Recognition of a phage tail assembly chaperone by a helical minibinder

The target was the phage XkdN-like tail assembly chaperone protein, TAC. Its binding site was a largely helical surface on which a nonpolar patch lay between charged side chains, with an acidic loop along one edge. The binder was a miniprotein of 93 residues. Binding was never measured, and every structure and outcome described here came from a computational prediction.

The target sequence used was: MTTLLNRDQILAVDDSTWEDVEVPEWGGTVRVKGMSGTERDKFEAGSLKGKGKNRDVNLANLRARLVAASVVDEHGQPVFRPYDVEALGRKSAAALGRVYDVAQRLAGLTDEDVDELTEDFPDDPSEPSTSA

The starting binder sequence was: SAEEKINILSAFLEHARKIRRQVEAESPKGARILAEIERVLEEYRRRVARGEGIDVARLRKLLKEAADELKKTGHDEQAAVLKFMAYLARKLQ

Predicted starting complex, target first:
């Protein structure tokens, strides 16, 4: 028997998430915070519209941009400012990628947010698909 | 709006072309998927310009497949971009 949450219970609970990521290349650990729905919407809007009259999809330094938006200190406050994105993009690709993978998962930017409407059944007919 | 969708599709096309050029020597399979993505994006841009619908789920599937292939060949930034494009493609509906 499942009891449904009410308004007050939902709004009172702190549902923020975070995960600490070891980054030996940087000599320590960084904390990656998940995005609220509002934060994710803002990141999407900044990526879709670009600046001013030049409406473009801004995919430059994608990993660095998400990492800069997601890394926080122990009080949950941003460690990076937007002007740090270019410098972050110059860091180790392996280090940046590891932090990015956690950030995109916690932000809900994964395929798991999408049910596949149709699976493509015709794989190579000489190699049968098994299971799942 | 149709104009916004065309702008997004055009930007996706520009990025897909750039990625294909970056990876084609090392990932010919990924480049082939990207070439198909480019053809699909060109067709969908024409459809939107004519007020016609597009198959967003198909576009997202192709982007995901290209991203998976590029990750196998060590092109992690390009794969991340393609996966994010797949995510953003929901805005085309």
């Amino acid at each position: 028997m499942t009891t449904l949450l009410n308004r007050d219970q939902i709004l009172a609970v702190d549902d923020s998430t975070w995960e600490d990521v070891e980054v030996p290349e940087w000599g320590g650990t960084v904390r990656v915070k998940g995005m609220s729905g509002t934060e994710r919407d803002k990141f999407e809007a900044g990526s879709l519209k670009g600046k001013g009259k030049n409406r473009d999809v801004n995919l430059a330094n994608l990993r660095a941009r998400l990492v800069a938006a997601s890394v926080v200190d122990e009080h949950g406050q941003p460690v990076f400012r937007p002007y740090d994105v270019e410098a972050l993009g110059r860091k180790s690709a392996a280090a940046l990628g590891r932090v990015y993978d956690v950030a995109q998962r916690l932000a809900g930017l994964t395929d798991e947010d999408v049910d596949e409407l149709t699976e493509d059944f015709p794989d190579d007919p000489s190699e049968p698909s098994t299971s799942a | 709006s149709a104009e916004e969708k065309i702008n997004i599709l055009s930007a996706f096309l520009e990025h897909a072309r750039k990625i294909r050029r970056q990876v084609e020597a090392e990932s010919p399979k990924g480049a082939r998927i990207l070439a198909e993505i480019e053809r699909v994006l060109e067709e969908y841009r024409r459809r939107v310009a004519r007020g016609e619908g597009i198959d967003v789920a198909r576009l997202r599937k192709l982007l995901k497949e290209a991203a998976d292939e590029l990750k196998k060949t060590g092109h992690d930034e390009q794969a991340a971009v393609l996966k994010f494009m797949a995510y953003l493609a929901r805005k085309l509906q």

In the starting model, binder helix 4 lay across the site. Its Phe84 sat among target Phe43, Ser47, Leu59, Leu62 and Leu109, flanked by binder Val81, Met85 and Leu88. Binder helix 1 met target Leu48, Val57 and Leu59. Around the rim, binder Lys64, Glu77 and Lys91 formed salt bridges with target Asp111, Arg63 and Glu44, respectively. Each mutant was made from, and compared with, the best design so far, called the template. All edits were in the binder.

The mutant Glu77→Gln + Lys83→Thr left predicted affinity about the same. In helix 4, Glu77 had formed a salt bridge with target Arg63 and a hydrogen bond to the backbone of target Leu62, whereas the neutral glutamine only rested against Arg63. Position 83 grazed the target with either side chain. The binder shifted and lost some nonpolar contacts as well, so the contacts did not explain the unchanged result. The starting design remained the template.

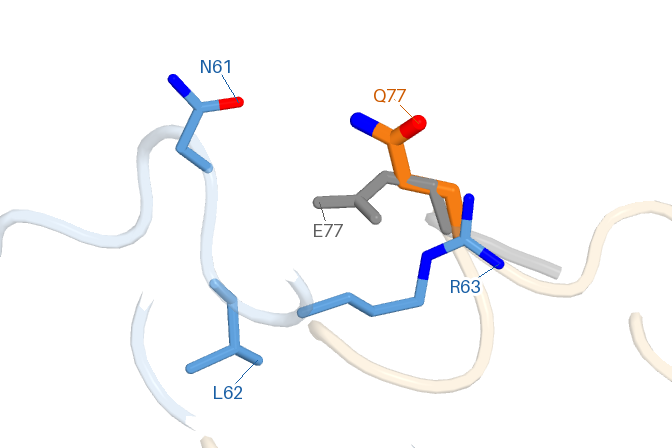
Glu77→Gln beside target Asn61, Leu62 and Arg63, with the old side chain in gray, the new one in orange and target residues in blue. Throughout, dashed lines are the polar contacts of just the one model drawn; some don't hold up in repeat predictions, and the text doesn't count them.

With Ala80→Asp, predicted affinity increased. This helix 4 alanine had lain against target Arg63 and Tyr100. Aspartate kept the tyrosine contact and formed a salt bridge with the arginine, while binder Glu77 gave up its own bridge and its backbone hydrogen bond. Position 80 was plausibly the better place from which to offer Arg63 a carboxylate, despite the like charge of target Asp101 nearby. This mutant became the template.

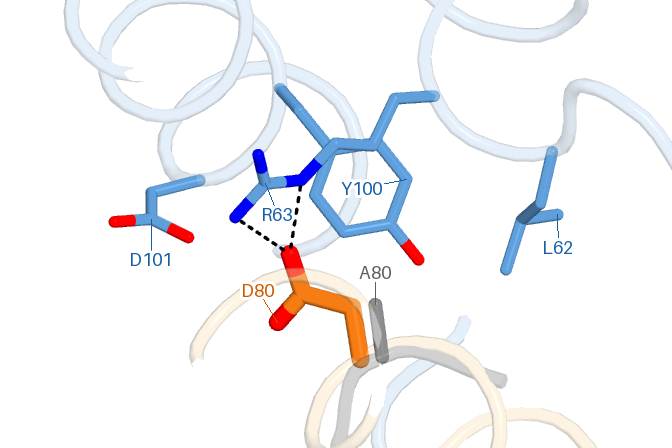
Ala80→Asp with target Leu62, Arg63, Tyr100 and Asp101.

Arg90→Ser made no appreciable difference to computed binding. Neither the long, cationic arginine nor the small serine held a steady contact with the target from this position late in helix 4. The neighboring binder Lys91 lost its contact with target Leu48 at no evident cost. The edit was not kept.

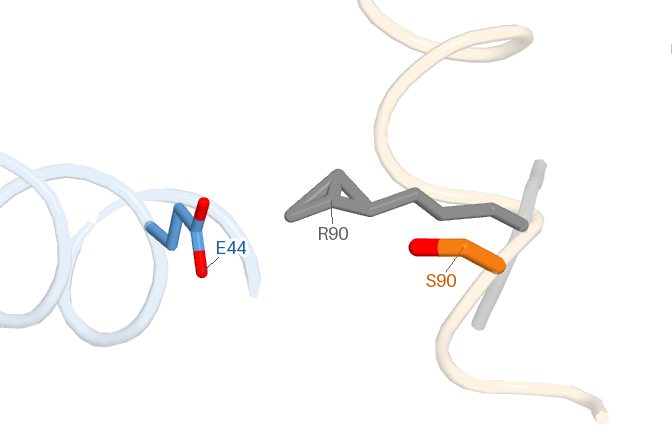
Arg90→Ser shown with target Glu44.

Asp80→Phe + Ala86→His produced a large predicted loss. The phenyl ring lay against target Leu62, Arg63, Tyr100 and Gln104 but could not replace the aspartate's salt bridge. Farther along helix 4, histidine made a hydrogen bond to target Asp111, which alanine had simply touched. The binder shifted, and its Glu77 paired with target Arg63 again. Lost charge pairing or added bulk may have been responsible, but the two edits were not tested apart. Both were discarded.

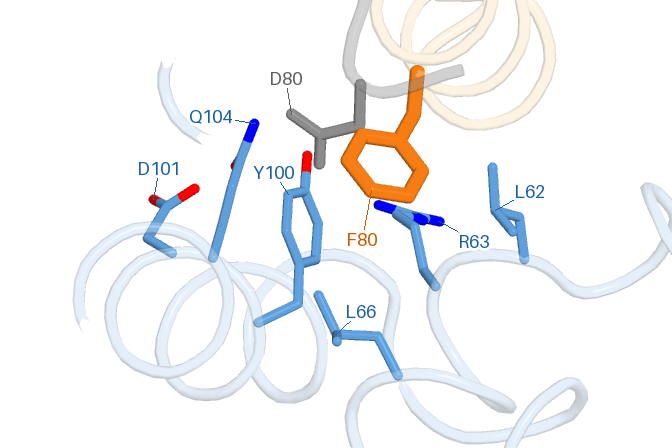
Asp80→Phe among target Leu62, Arg63, Leu66, Tyr100, Asp101 and Gln104.

Arg90→Leu performed on a par with the template in silico. Leucine, like arginine, found no lasting partner on the target. Elsewhere, binder Val81 gained a contact with target Leu62 and binder Lys91 lost one with target Leu48. A nonpolar side chain apparently offered nothing where it had no surface to cover, and Arg90 was retained.

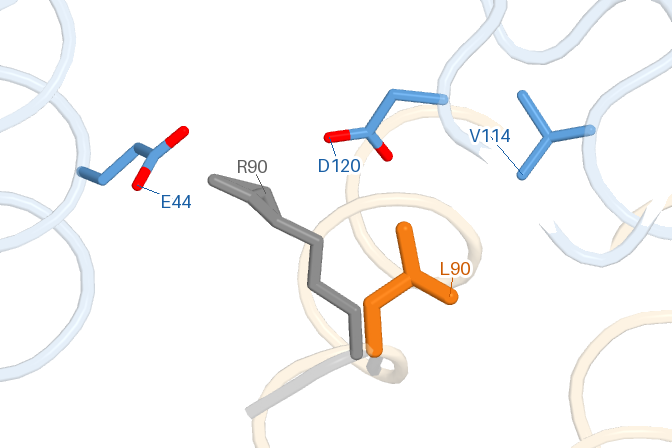
Arg90→Leu with target Glu44, Val114 and Asp120.

Ala11→Ile + Lys61→Arg produced a large predicted gain. In helix 1, Ala11 had touched only target Val57, whereas isoleucine reached target Leu48, Arg55, Asn58 and Leu59. Its neighbors became more engaged too: binder Asn7 and His15 gained hydrogen bonds to the backbone of target Leu48 and Arg55, respectively, and binder Ser10 met Arg55. Position 61, in helix 3, had no steady target contact before or after. The likeliest reading was that isoleucine filled space that alanine had left empty, although no mutant isolated that edit. Both edits passed into the template.

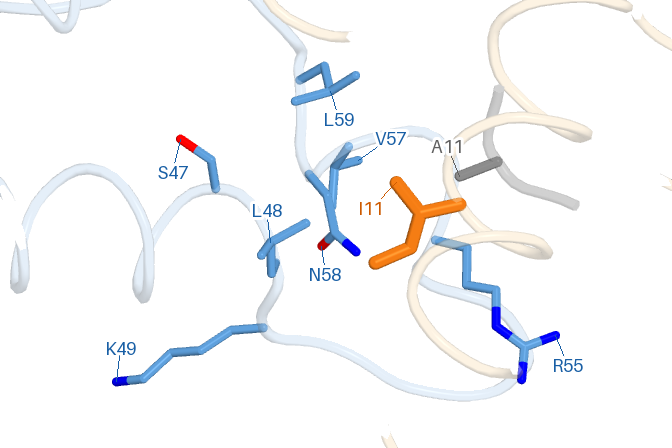
Ala11→Ile with target residues including Leu48, Arg55, Val57, Asn58 and Leu59.

After Arg90→Lys, predicted affinity was essentially unchanged. The arginine now just brushed target Glu116, and lysine made a similarly glancing approach to target Asp111. The exchange preserved a positive charge near this acidic stretch, and the template stayed as it was.

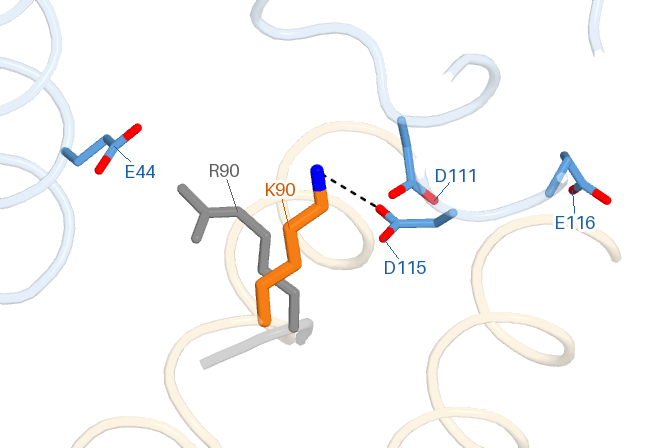
Arg90→Lys with target Glu44, Asp111, Asp115 and Glu116.

Computed binding held level with Arg32→Glu. This position lay in helix 2, away from the interface, and neither side chain engaged the target. That distance probably explained why even a reversal of charge was tolerated. The edit was not carried forward.

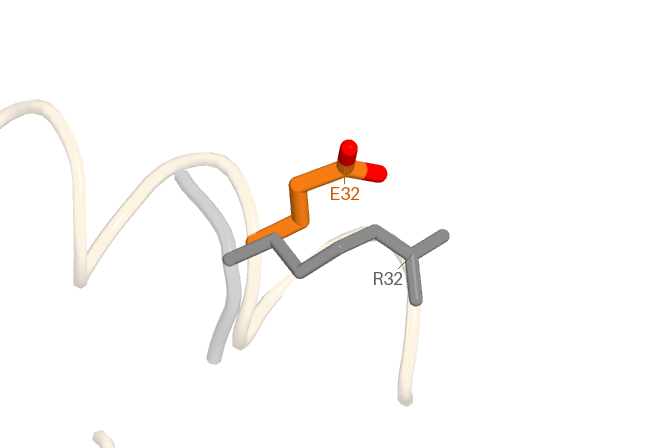
Arg32→Glu, with no target residue near enough to be drawn.

Phe84→Leu was predicted to diminish binding sharply. From the middle of helix 4, phenylalanine had reached target Phe43, Ser47, Leu59, Leu62 and Leu109, and of these leucine retained only Leu62. Helix 1 also lost contacts, including the hydrogen bond from binder His15 to the backbone of target Leu59. Nonpolar character alone seemed insufficient in a pocket that accommodated a broad, flat ring. The template kept Phe84.

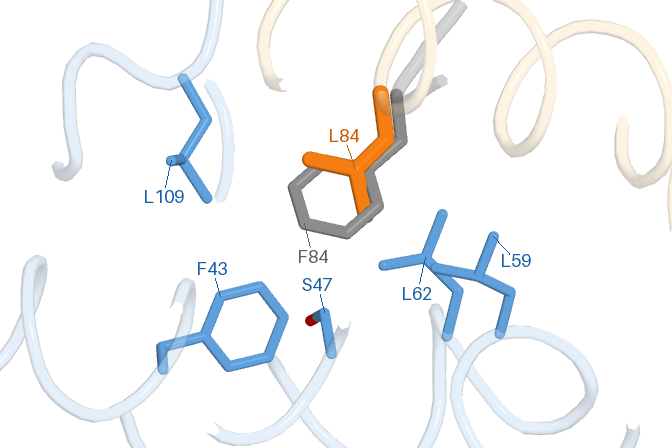
Phe84→Leu among target Phe43, Ser47, Leu59, Leu62 and Leu109.

The mutant Phe84→Pro underperformed the template in silico by a wide margin. It could not be placed reliably on the target, so no new contacts could be assigned. Proline removed the aromatic ring and, having no backbone amide hydrogen, may also have distorted the helix that carried most of the interface. It was set aside.

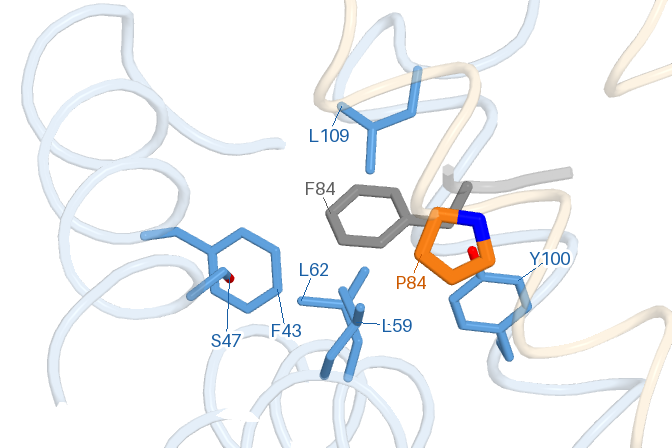
Phe84→Pro with target Phe43, Ser47, Leu59, Leu62, Tyr100 and Leu109.

With Phe84→Val, computed binding went down steeply. Valine touched only target Leu62, and binder His15 lost a hydrogen bond to the backbone of target Asp56. As with leucine, the side chain was presumably too small to span the pocket, and valine's lower preference for helices may have added to the cost. The template was unchanged.

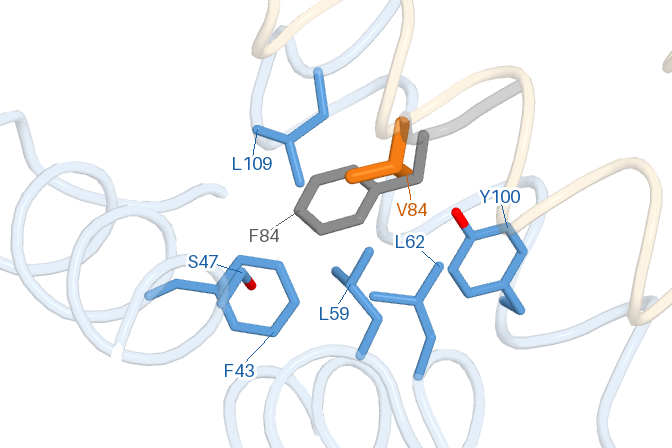
Phe84→Val among target Phe43, Ser47, Leu59, Leu62, Tyr100 and Leu109.

Lys64→Asn brought neither a predicted gain nor a loss. From helix 3, lysine had lain against target Asp111 and formed a salt bridge with it. Asparagine made a hydrogen bond to the same residue. A neutral donor apparently served about as well as a charge here, as can happen at a rim where water competes for ion pairs. Lys64 stayed in the template.

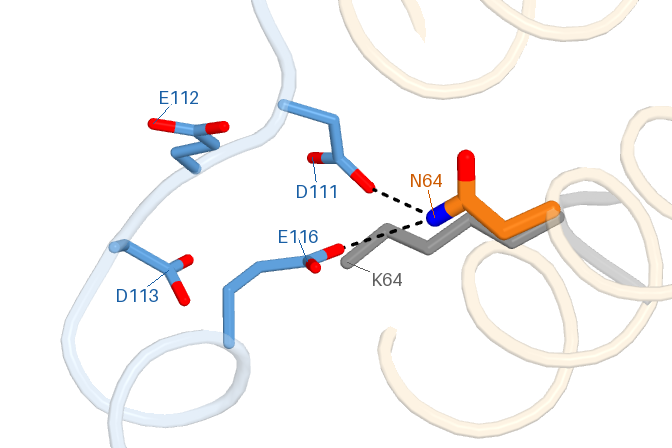
Lys64→Asn beside target Asp111, Glu112, Asp113 and Glu116.

For Glu77→Gln + Asp80→Gly, predicted affinity decreased greatly. Gln77 added a hydrogen bond to the existing contact with target Arg63. Glycine, however, lost both the salt bridge to that arginine and the contact with target Tyr100, and only skimmed target Leu62. A new bridge between binder Glu14 and target Arg55 did not compensate. Because Gln77 had been tolerated in an earlier pair, suspicion fell on glycine, which also tends to destabilize helices, though removing both carboxylates together may have mattered. Neither edit was kept.

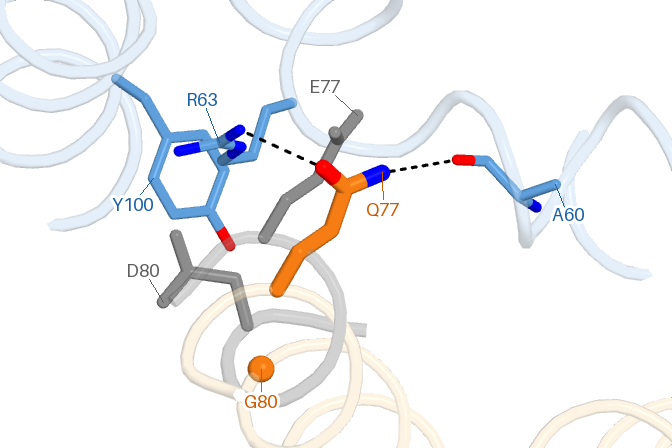
Glu77→Gln + Asp80→Gly with target Ala60, Arg63 and Tyr100.

Ile11→Gln led to a large predicted loss. Glutamine gave up the isoleucine's contacts, including those with target Leu48 and Leu59. It lay instead against target Asp56 and Val57 and made hydrogen bonds to the backbone of Arg55 and Val57. The binder shifted, its Glu4 pairing with target Arg55 while its Asn7 and Ile8 let go of target Leu48. The new polar bonds appeared to be a poor exchange for covering the target leucines, which supported the earlier reading of Ile11. The isoleucine was retained.

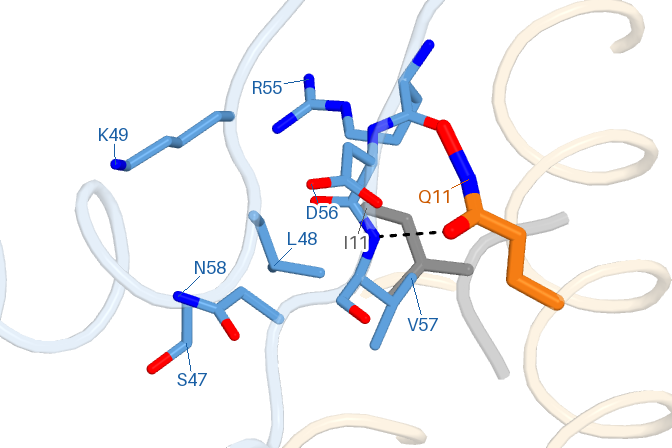
Ile11→Gln with target residues including Leu48, Arg55, Asp56 and Val57.

Val81→Tyr underperformed in silico. In helix 4, valine had fitted against target Leu59 and Leu62. Tyrosine kept Leu62 and made a hydrogen bond to the backbone of target Asn61, but lost Leu59. Binder Lys18 gained a salt bridge with target Asp56, while binder His15 parted from that residue and binder Ile11 from target Asn58. The larger ring may have disturbed the fit of this target segment against helix 1. The edit was dropped.

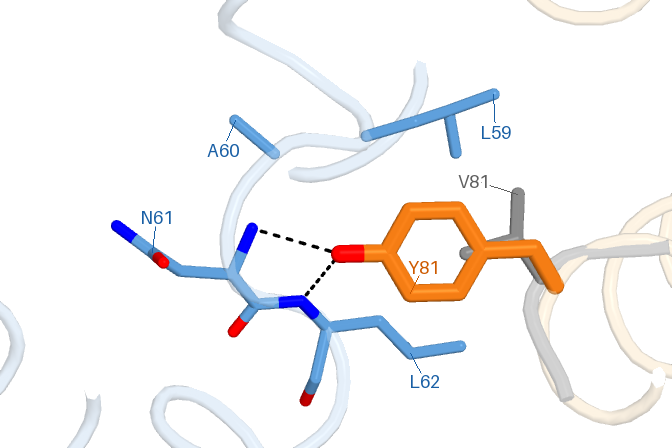
Val81→Tyr beside target Leu59, Ala60, Asn61 and Leu62.

Leu88→Lys was predicted to diminish binding severely. This helix 4 leucine had rested against target Glu44 and Leu48, and the mutant yielded no trustworthy arrangement of the complex for comparison. Although lysine could in principle pair with the glutamate, the result suggested that the position needed to cover nonpolar surface, where a charge is costly to bury. The template kept Leu88.

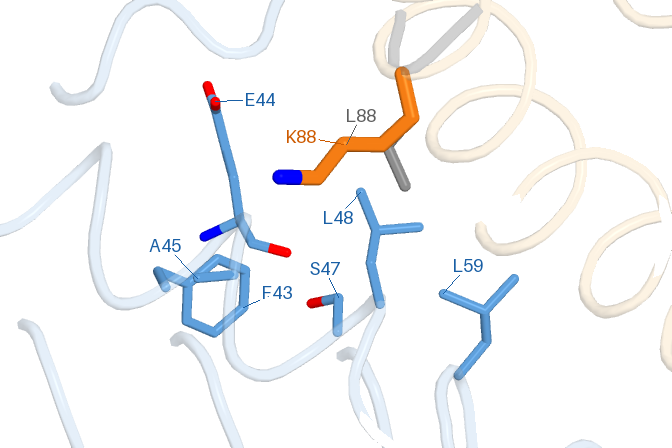
Leu88→Lys, with the mutant overlaid on the template's pose, near target residues including Glu44, Ser47 and Leu48.

Computed binding went down with Asp76→Gln + Phe84→Met. Position 76, in helix 4, made only marginal contact with target Arg63 in either form. Methionine reached target Leu62 and Leu109 but not Phe43, Ser47 or Leu59. In helix 1, binder Asn7 gained a hydrogen bond to the backbone of target Gly50, and binder Glu14 paired with target Arg55 while nearing the like-charged Asp56. The predicted loss was milder than with leucine or valine, perhaps because methionine filled more of the pocket, though the accompanying edit clouded that comparison. Neither edit was adopted.

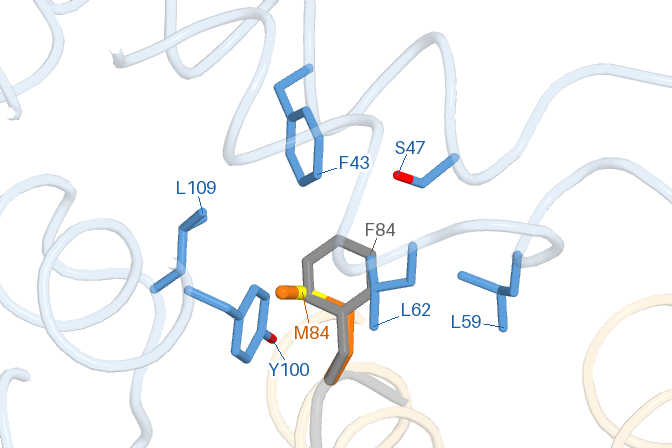
Phe84→Met among target Phe43, Ser47, Leu59, Leu62, Tyr100 and Leu109.

His15→Arg was predicted to boost binding. In helix 1, histidine had made hydrogen bonds to the backbone of target Arg55, Asp56 and Leu59. Arginine surrendered these but stayed against Asp56 and Leu59, extended to target Ala60 and formed a salt bridge with Asp56. Binder Phe12 came into contact with target Leu59, binder Ile11 exchanged target Asn58 for Asp56, and binder Asn7 lost its bond to the target backbone. The charge pair and added nonpolar contact seemed to outweigh the lost hydrogen bonds and the approach of binder Glu14 to target Asp56. This mutant became the template.

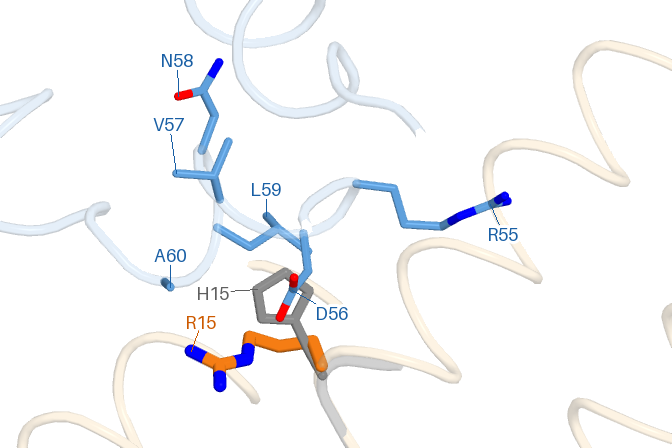
His15→Arg beside the target segment from Arg55 to Ala60.

The best design overall thus carried Ala11→Ile + His15→Arg + Lys61→Arg + Ala80→Asp. It far outperformed the starting design in silico, and its interface was predicted with confidence.

Its sequence was: SAEEKINILSIFLERARKIRRQVEAESPKGARILAEIERVLEEYRRRVARGEGIDVARLRRLLKEAADELKKTGHDEQADVLKFMAYLARKLQ

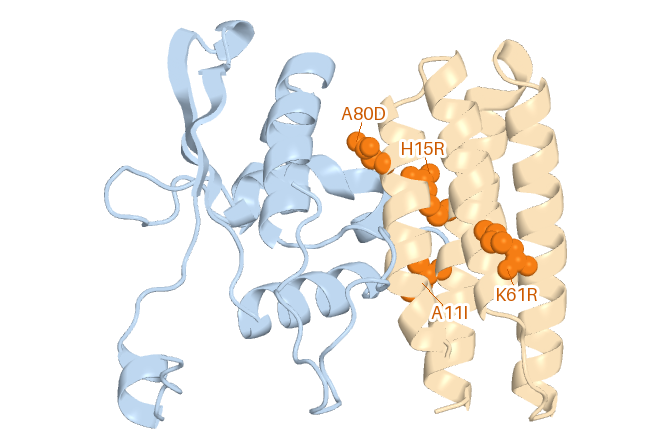
The whole final complex, with the target in pale blue, the binder in pale orange and the side chains that differ from the start as orange spheres.

Taken together, the predictions favored a binder with a closely fitted nonpolar center. Phenylalanine at binder position 84 spanned the pocket formed by target Phe43, Ser47, Leu59, Leu62 and Leu109, and no replacement tried matched it. Around it, the models preferred isoleucine at position 11 against target Leu48 and Leu59, a compact valine at 81 against target Leu59 and Leu62, and leucine at 88 against target Leu48.

At the edges of that center, the predictions favored complementary charges: aspartate at binder position 80 for target Arg63, and arginine at 15 for target Asp56. The acidic loop appeared less demanding, since lysine and asparagine at binder position 64 served target Asp111 about equally. Binder positions 32 and 90 tolerated every edit tried, although Arg90 did pair with target Asp111 in the final model.

The changes to avoid, by these predictions, were smaller aliphatic residues or proline at binder position 84, a polar amide at 11, a bulky ring at 81 and a positive charge at 88. Glycine and phenylalanine at 80 were also suspect, though each was seen only in a double mutant. New hydrogen bonds did not rescue mutants that gave up the nonpolar fit or the pairing of binder Asp80 with target Arg63.